A nanobody against an Erythrobacter NlpC/P60 family protein

A binder for this site must cover greasy side chains while accommodating the charged ones that lie among them. The target, an NlpC/P60 family protein from an unclassified Erythrobacter, presents hydrophobic residues on a helix and a strand, along with a glutamate and a loop in which arginine and aspartate are neighbors. Burying nonpolar surface is generally favorable, but burying a charge without a partner is costly. All structures here are computed, and each change in binding is a model's estimate of interface quality, not a measurement.

Target sequence: MSTRGGEIASAAETLIGTRFRLHGRNPETGLDCIGLVGQALESCGRRVHYPQGYTLRNMDIARWLEFAGANGLRDCAGPAERGHILLTQPGPAQHHLLIALGGGQFVHAHAGLRRVVSQRISLTRPPLAQWRVEPDQEQSWPL

Starting nanobody sequence: QVQLQESGGGLVQAGGSLRLSCAASGNTFSGYWTGWYRQAPGKEREFVAAINSTGDAYYADSVKGRFTISRDNAKNTVYLQMNSLKPEDTAVYYCASFGTRYWGQGTQVTVSS

Structure prediction before any mutation:
């Protein structure tokens, strides 16, 4: 059967071609990188906690870590596997989320191409953070 | 009741050092980033540092080079070593697990000029 990561990656693949829209959370009108991750999680039955009042240009690392934790993303290490979510920093104040498909392929919301794309990306630096989606039974929060 | 207990705060002169500890009951740090925030009177809480399970760490710009976050998984404890302290570091320091959103009760750090 599909792994949890396989489900996330497959959901992300269905979003390839969706228009890019800064702050977009709805595939019918557009997605940014947070919206892409959120839609993939929602497609797998998760309720997603989106940041309110944030801009992608001004989110510091703590806000990204809080977003991941609030949505049950578990810290992981090692080579990116299918369904992993990676936070990268292409520029000093620029953060970007990728969803791994395996084999060096990633889905992400590309502002320059104005759409969600799949690309082979060679990560020349380690990501700032890397997560897997926690299995349902192991995702109980402490009280 | 919170499951995080901060300790190690106190009064220190500028230029001095303190080491803060955050002990967790159970293994609540596993699989999540853990960090320190601080809040000075009349100011909003601000991020200080965070560390993951493999030891990768991030710091606010205001503390880079002076503060070091570390963890001891066997003791379920995260540490914040604070060197070259300045009066603007005066605050209550809170430990937090990012995945649980629990906060400790805080430990006061006061840096006199």
């Amino acid at each position: 059967m599909s792994t949890r990561g396989g489900e996330i990656a497959s959901a992300a693949e269905t979003l390839i071609g969706t228009r890019f829209r800064l702050h977009g959370r709805n595939p019918e009108t557009g997605l940014d990188c947070i919206g892409l991750v959120g839609q993939a999680l929602e497609s797998c039955g998760r309720r997603v906690h989106y940041p309110q009042g944030y801009t992608l240009r001004n989110m510091d690392i703590a806000r990204w870590l809080e977003f991941a934790g609030a949505n049950g993303l578990r810290d992981c290490a090692g080579p990116a596997e299918r369904g992993h979510i990676l936070l990268t920093q292409p520029g000093p104040a620029q953060h970007h989320l990728l969803i791994a498909l395996g084999g060096g392929q990633f889905v992400h919301a590309h502002a320059g191409l104005r759409r969600v794309v799949s690309q082979r990306i060679s990560l020349t630096r380690p990501p700032l953070a890397q997560w897997r989606v926690e299995p349902d039974q192991e995702q109980s929060w402490p009280l | 009741q919170v499951q995080l207990q901060e300790s190690g705060g106190g009064l220190v002169q500028a230029g001095g050092s303190l080491r803060l500890s955050c002990a967790a009951s159970g293994n609540t740090f596993s699989g999540y980033w853990t960090g320190w925030y601080r809040q000075a009177p009349g100011k909003e809480r601000e991020f200080v540092a965070a560390i993951n399970s493999t030891g990768d760490a991030y710091y606010a710009d205001s503390v880079k080079g002076r503060f070091t976050i570390s963890r001891d998984n066997a003791k379920n404890t995260v540490y914040l070593q604070m060197n070259s302290l300045k009066p603007e570091d005066t605050a209550v320091y809170y430990c937090a697990s990012f995945g649980t959103r629990y906060w400790g009760q805080g430990t006061q750090v006061t840096v006199s000029s």

Residues are numbered sequentially along each chain, not by an antibody scheme. In the starting model, the binder's CDR1 and CDR2 loops meet target R74 and D75. Binder W33, F47, Y58 and F98 cover target I61, A62, L65, E66 and L128, and binder Y37 hydrogen bonds to E66. This is the first working design, and each new design is built from and compared with the best so far.

Design 1 makes the CDR1 edit G31K, and predicted affinity decreases sharply. The glycine forms a backbone-to-backbone hydrogen bond with target D75, whereas the lysine variant has no reliable pose. A positive charge placed near target R74 may be repelled.

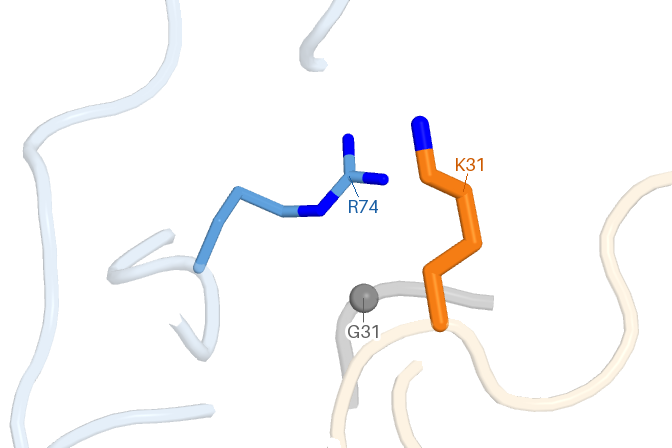
G31K laid onto the earlier pose near target R74, with the old side chain gray, the new one orange and target residues blue. Each close-up shows one of several predicted models, with close polar atoms joined by dashes; only those that persist from model to model count as bonds in the text.

Design 2 tries G31Y at the same position and is predicted to be harmless. The backbone bond to target D75 survives and the ring rests against R74, although binder Y102 loses contact with target P142. Bulk alone therefore seems not to explain the lysine result. Without a gain, the glycine stays.

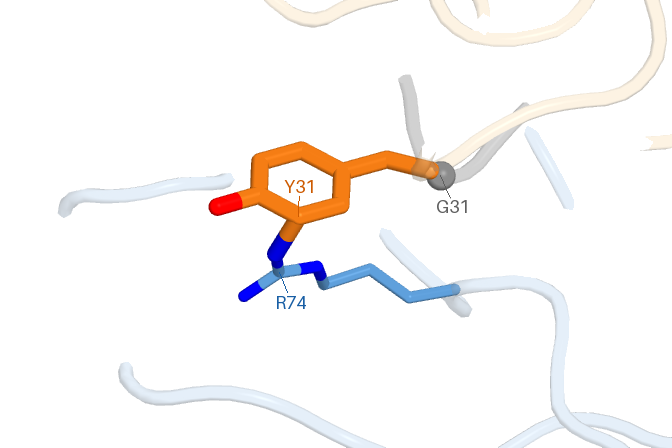
G31Y beside target R74.

Design 3 combines S30W in CDR1, N52H in CDR2 and G99W in CDR3, and predicted binding is greatly reduced. The nanobody docks differently. Position 52 leaves target D75 to hydrogen bond with the backbone of P127 and L128, while W99 lies against D75 and C76, away from the glycine's light contacts with G69 and W141. W30 only grazes target A77. The original pose may be unable to hold so much added bulk.

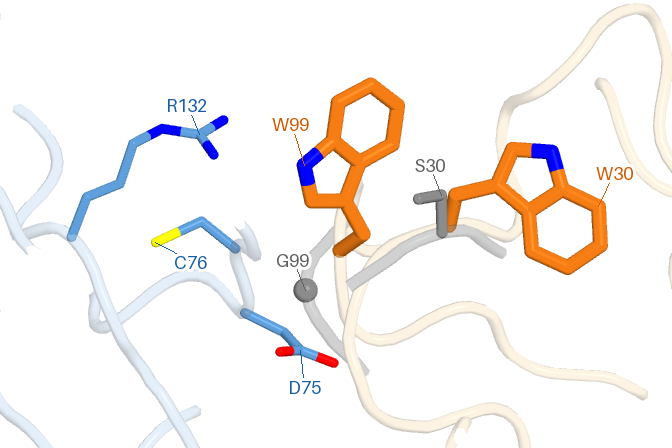
G99W and S30W with target D75, C76 and R132, the old binder laid onto the new pose.

With S53A, in CDR2, design 4 has much lower predicted affinity. The serine hydrogen bonds to target D75, and the alanine variant finds no dependable pose. Since the edit removes only a hydroxyl, that bond probably helps anchor the interface.

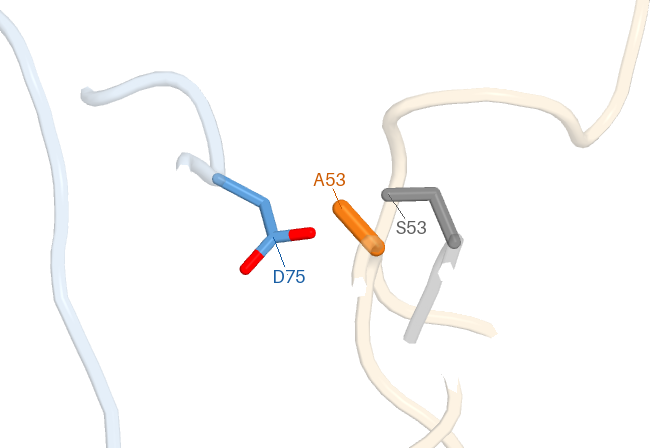
S53A laid onto the earlier pose beside target D75.

Design 5 pairs G31Y with G99L and is predicted to be very harmful. The model cannot place this binder with confidence. Because G31Y alone is tolerated, suspicion falls on the leucine, by itself or in combination. Binder G99 lies close to target G69, where there may be little room for a side chain.

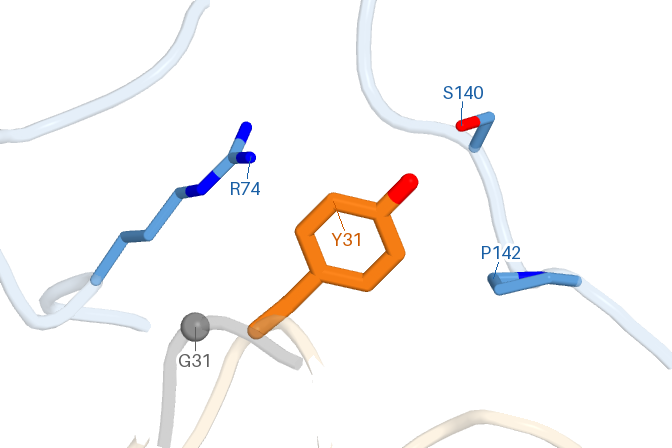
G31Y with target R74, S140 and P142.

In design 6, the CDR3 edit Y102I increases predicted affinity. The tyrosine rests on target P142, while the isoleucine sits against neighboring L143. A compact aliphatic side chain plausibly suits this nonpolar end of the target chain. This becomes the working design.

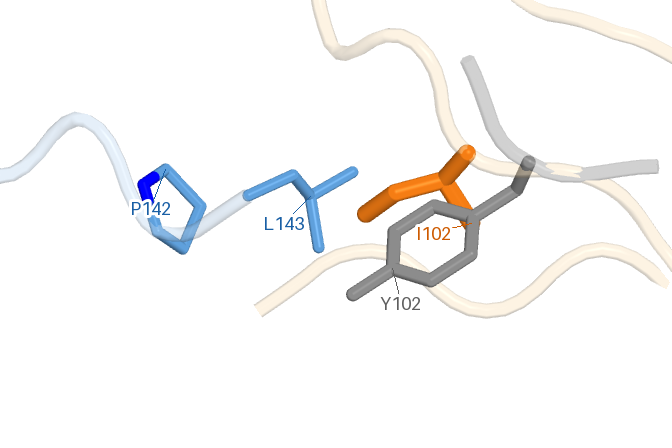
Y102I beside target P142 and L143.

Design 7 introduces T54V in CDR2, and predicted affinity is lower. The threonine brushes target A77, and the valine makes no lasting contact. In this pose, replacing a hydroxyl with a methyl gains no packing, though so faint a lost contact hardly explains the decrease.

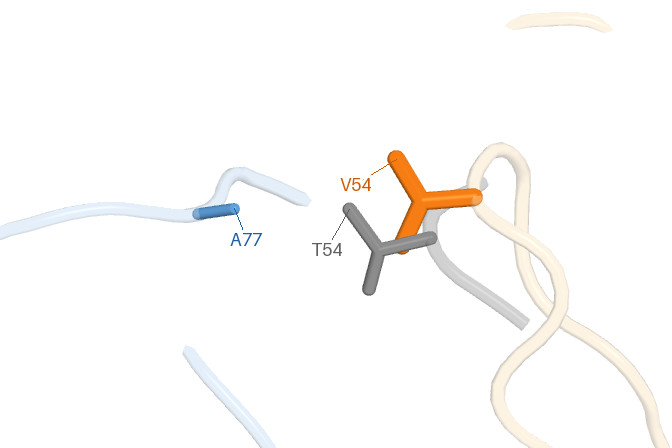
T54V near target A77.

Design 8 carries Y58D in CDR2 with R101Y and I102Y in CDR3, and predicted binding is severely reduced. No credible pose emerges. The edits remove binder R101 from target A70, undo the isoleucine gain and replace Y58, which covers target I61 and L128 and hydrogen bonds to the L128 backbone. Aspartate seems ill suited to that greasy patch, but its share of the loss is unknown.

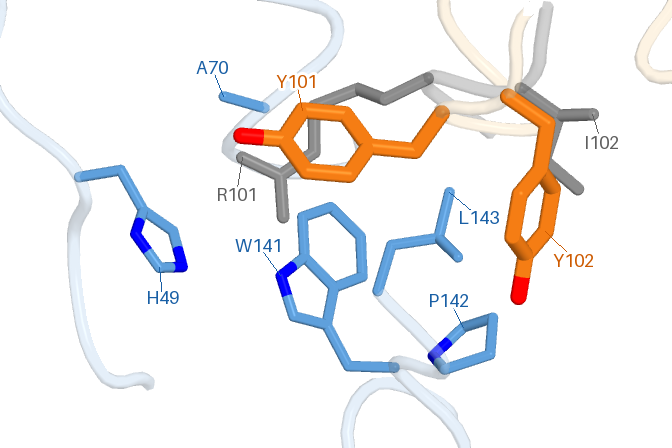
R101Y and I102Y laid onto the earlier pose with target H49, A70, W141, P142 and L143.

For design 9, S30D in CDR1, predicted binding is unchanged. A hydrogen bond from the binder backbone to target R74 gives way to a salt bridge with the same arginine. Exposed ion pairs often barely repay the cost of shedding water, which may be the case here. The serine is retained.

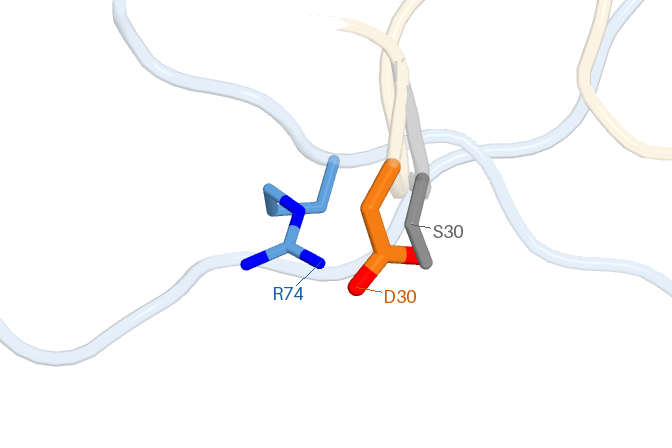
S30D beside target R74.

Design 10 joins Y32L in CDR1 to D56L in CDR2, a pair predicted to be helpful. L32 lies against target R74 as the tyrosine does, and L56 lightly touches target L128, where the aspartate has no stable contact. Binder F47 and F98 gain packing on target I61 and A62, respectively, while W33 loses target A129 and S53 loses a backbone bond to D75. Removing a charge near a hydrophobic patch may help, but the edits cannot be separated. Both enter the working design.

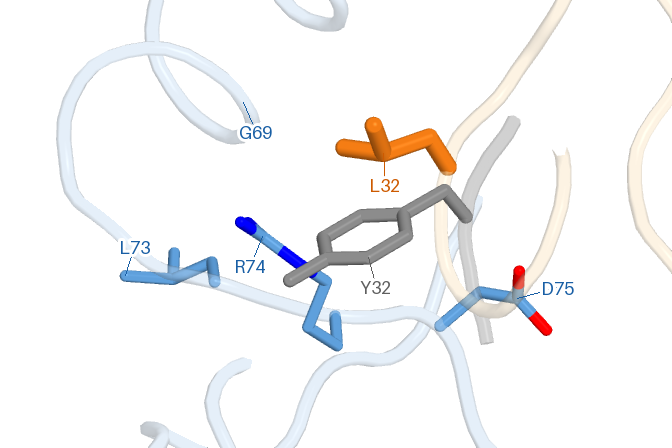
Y32L with target G69, L73, R74 and D75.

Design 11 makes T28I in CDR1 and I102L in CDR3, leaving predicted affinity about the same. Position 28 stays clear of the target. I102 has no persistent contact in the current working design, and leucine just reaches target P142, while binder R101 picks up L143. These peripheral positions appear tolerant, and neither edit is kept.

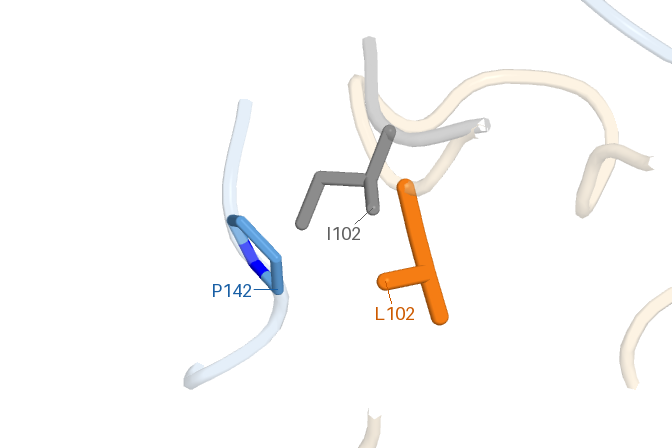
I102L near target P142.

Design 12, with N52D in CDR2 and F98Y in CDR3, shows a steep decrease in predicted affinity. Its pose is too uncertain to read. N52 lies against target D75, so aspartate would bring like charges together. F98 covers target A62, L65 and E66, where an added hydroxyl might be buried without a partner. Either could be responsible.

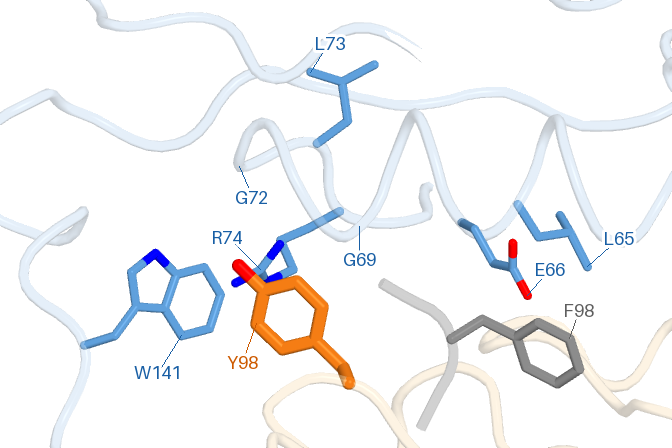
F98Y laid onto the earlier pose with target L65, E66, G69, G72, L73, R74 and W141.

Design 13 combines L32F and Y58L, and predicted affinity is far lower. Yet packing spreads: F32 adds target G69 to R74, L58 adds target L65 to I61 and L128, and binder W33 and Y37 gain contacts. What disappears is the hydrogen bond from Y58 to the target L128 backbone. That bond may matter more than extra nonpolar contact, although F32 could also contribute to the loss.

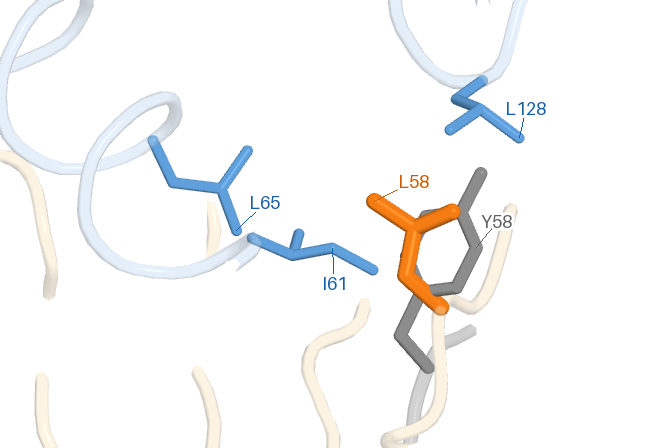
Y58L with target I61, L65 and L128.

The single CDR3 edit in design 14, G99N, is predicted to be harmful. The glycine skims target L65, E66, G69 and A70, whereas asparagine hydrogen bonds to the L73 backbone. Binder S30, G31 and W33 also gain hydrogen bonds, but F98 loses target A62. As with the other replacements at 99, a side chain may disturb the close fit of CDR3 against the helix.

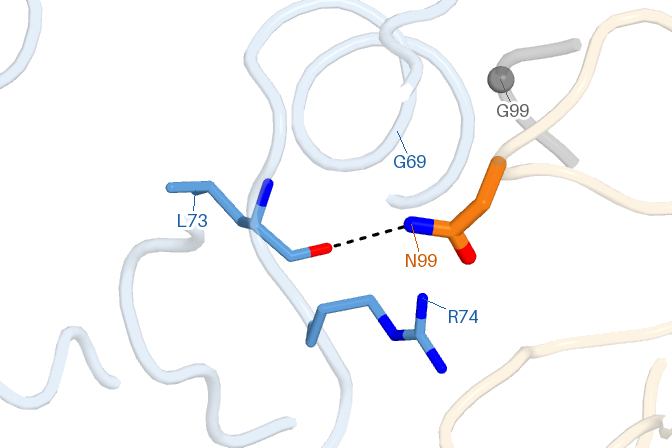
G99N with target G69, L73 and R74, the old binder laid onto the new pose.

Design 15 brings together G31R, L32M and Y58Q, and predicted binding is greatly reduced. The model settles on no trustworthy pose. Two earlier concerns recur, a positive charge near target R74 and loss of the tyrosine over target I61 and L128. The effect of methionine, replacing a leucine that lies on R74, cannot be distinguished.

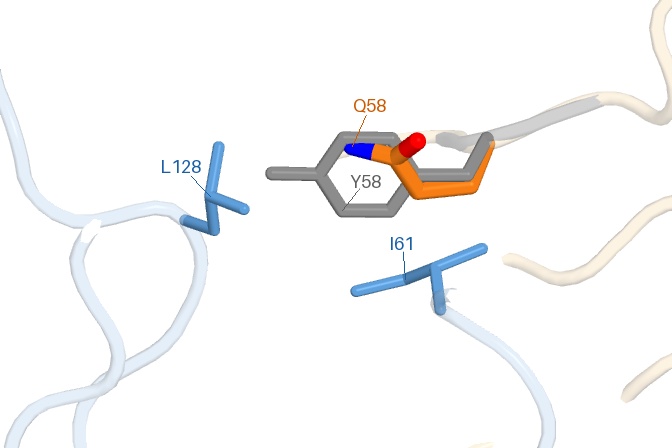
Y58Q laid onto the earlier pose with target I61 and L128.

In design 16, L56F, F98D and G99A together lower predicted affinity substantially. The pose shifts. D98 abandons the phenylalanine's patch on target A62, L65 and E66 and barely reaches R74 and W141. A99 meets target W141, and F56 still only brushes L128. Trading an aromatic ring for a negative charge near target E66 is a likely cause, which new hydrogen bonds from binder W33 and S53 do not appear to offset.

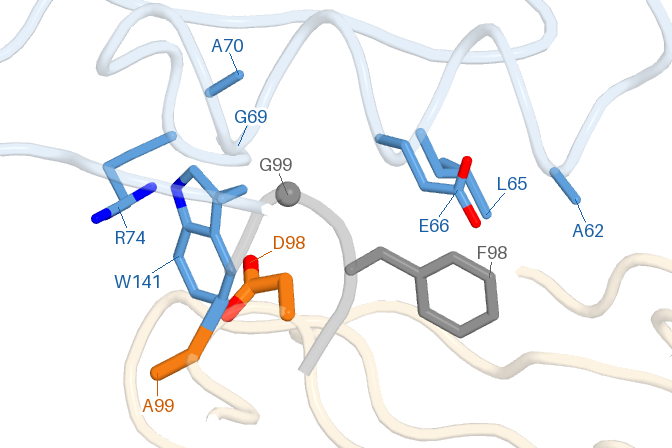
F98D and G99A with target A62, L65, E66, G69, A70, R74 and W141.

Design 17 makes L32Y, T54V and the CDR3 edit T100G, and predicted binding is improved. In a shifted pose, the restored Y32 spans target G72, L73 and R74, and V54 lies against D75, C76 and A77, where threonine has no steady partner. Binder W33 gains a hydrogen bond to the target L65 backbone, while F47, Y58 and F98 each give up some packing. Position 100 stays off the target, but glycine may let CDR3 relax. T54V alone is unfavorable in design 7, so its value seems to depend on its surroundings. All three edits pass into the working design.

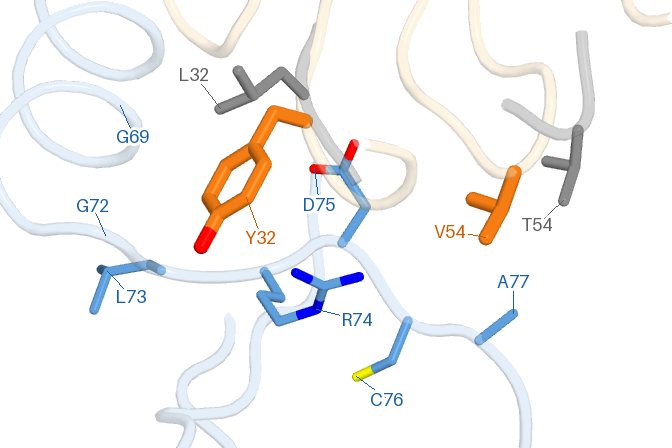
L32Y and T54V with target G69, G72, L73, R74, D75, C76 and A77.

Design 18 applies V54S, Y58E and R101G, and predicted affinity decreases greatly. The binder takes another pose, in which S54 loses the valine's contacts and G101 bonds through its backbone to target R125. E58 only grazes target A77 and R132, leaving the tyrosine's place on I61, L65 and the L128 backbone. Losing nonpolar contact at both 54 and 58 may unseat CDR2.

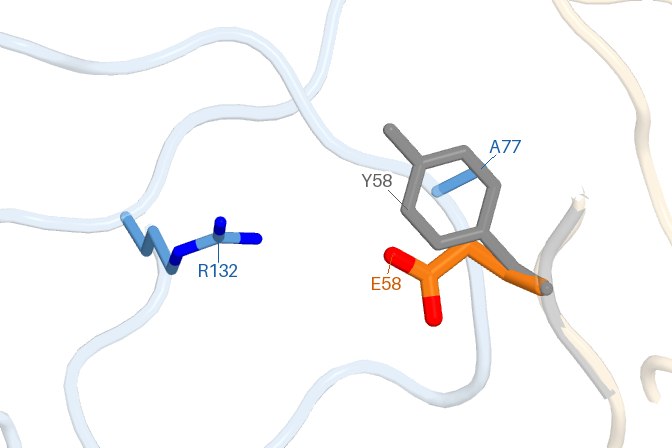
Y58E with target A77 and R132, the old binder laid onto the new pose.

Design 17 is the best overall, with a confidently modelled interface and much higher predicted affinity than the start. Its net edits are T54V, D56L, T100G and Y102I.

Final nanobody sequence: QVQLQESGGGLVQAGGSLRLSCAASGNTFSGYWTGWYRQAPGKEREFVAAINSVGLAYYADSVKGRFTISRDNAKNTVYLQMNSLKPEDTAVYYCASFGGRIWGQGTQVTVSS

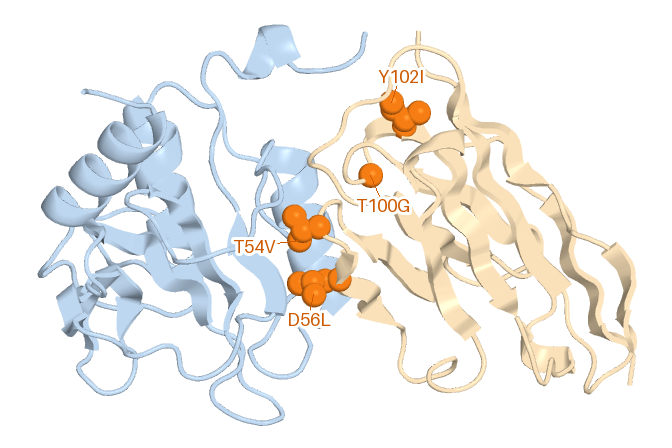
The final complex, with the target pale blue, the binder pale orange and side chains that differ from the start as orange spheres.

The predictions favor a binder that satisfies the target's R74 and D75 loop while covering the hydrophobic face of its helix. At the loop, binder S30 and G31 supply backbone hydrogen bonds, S53 supplies a hydroxyl for D75, and neutral N52 lies alongside. Y32 and V54 add packing in the final pose. On the helix, binder W33, F47 and Y58 provide aromatic cover, with Y58 also bonding to the target L128 backbone and Y37 to E66. Binder F98 ends up against target P142.

The predictions also favor glycine at binder position 99, an aliphatic residue at 102 and, as parts of combined edits, leucine at 56 and glycine at 100. They argue against a positive charge at 31 and against removing the hydroxyl at 53. Acidic residues at 52, 58 or 98, and indeed any replacement of Y58 or F98, appear only in designs with much lower predicted affinity, though always alongside other edits.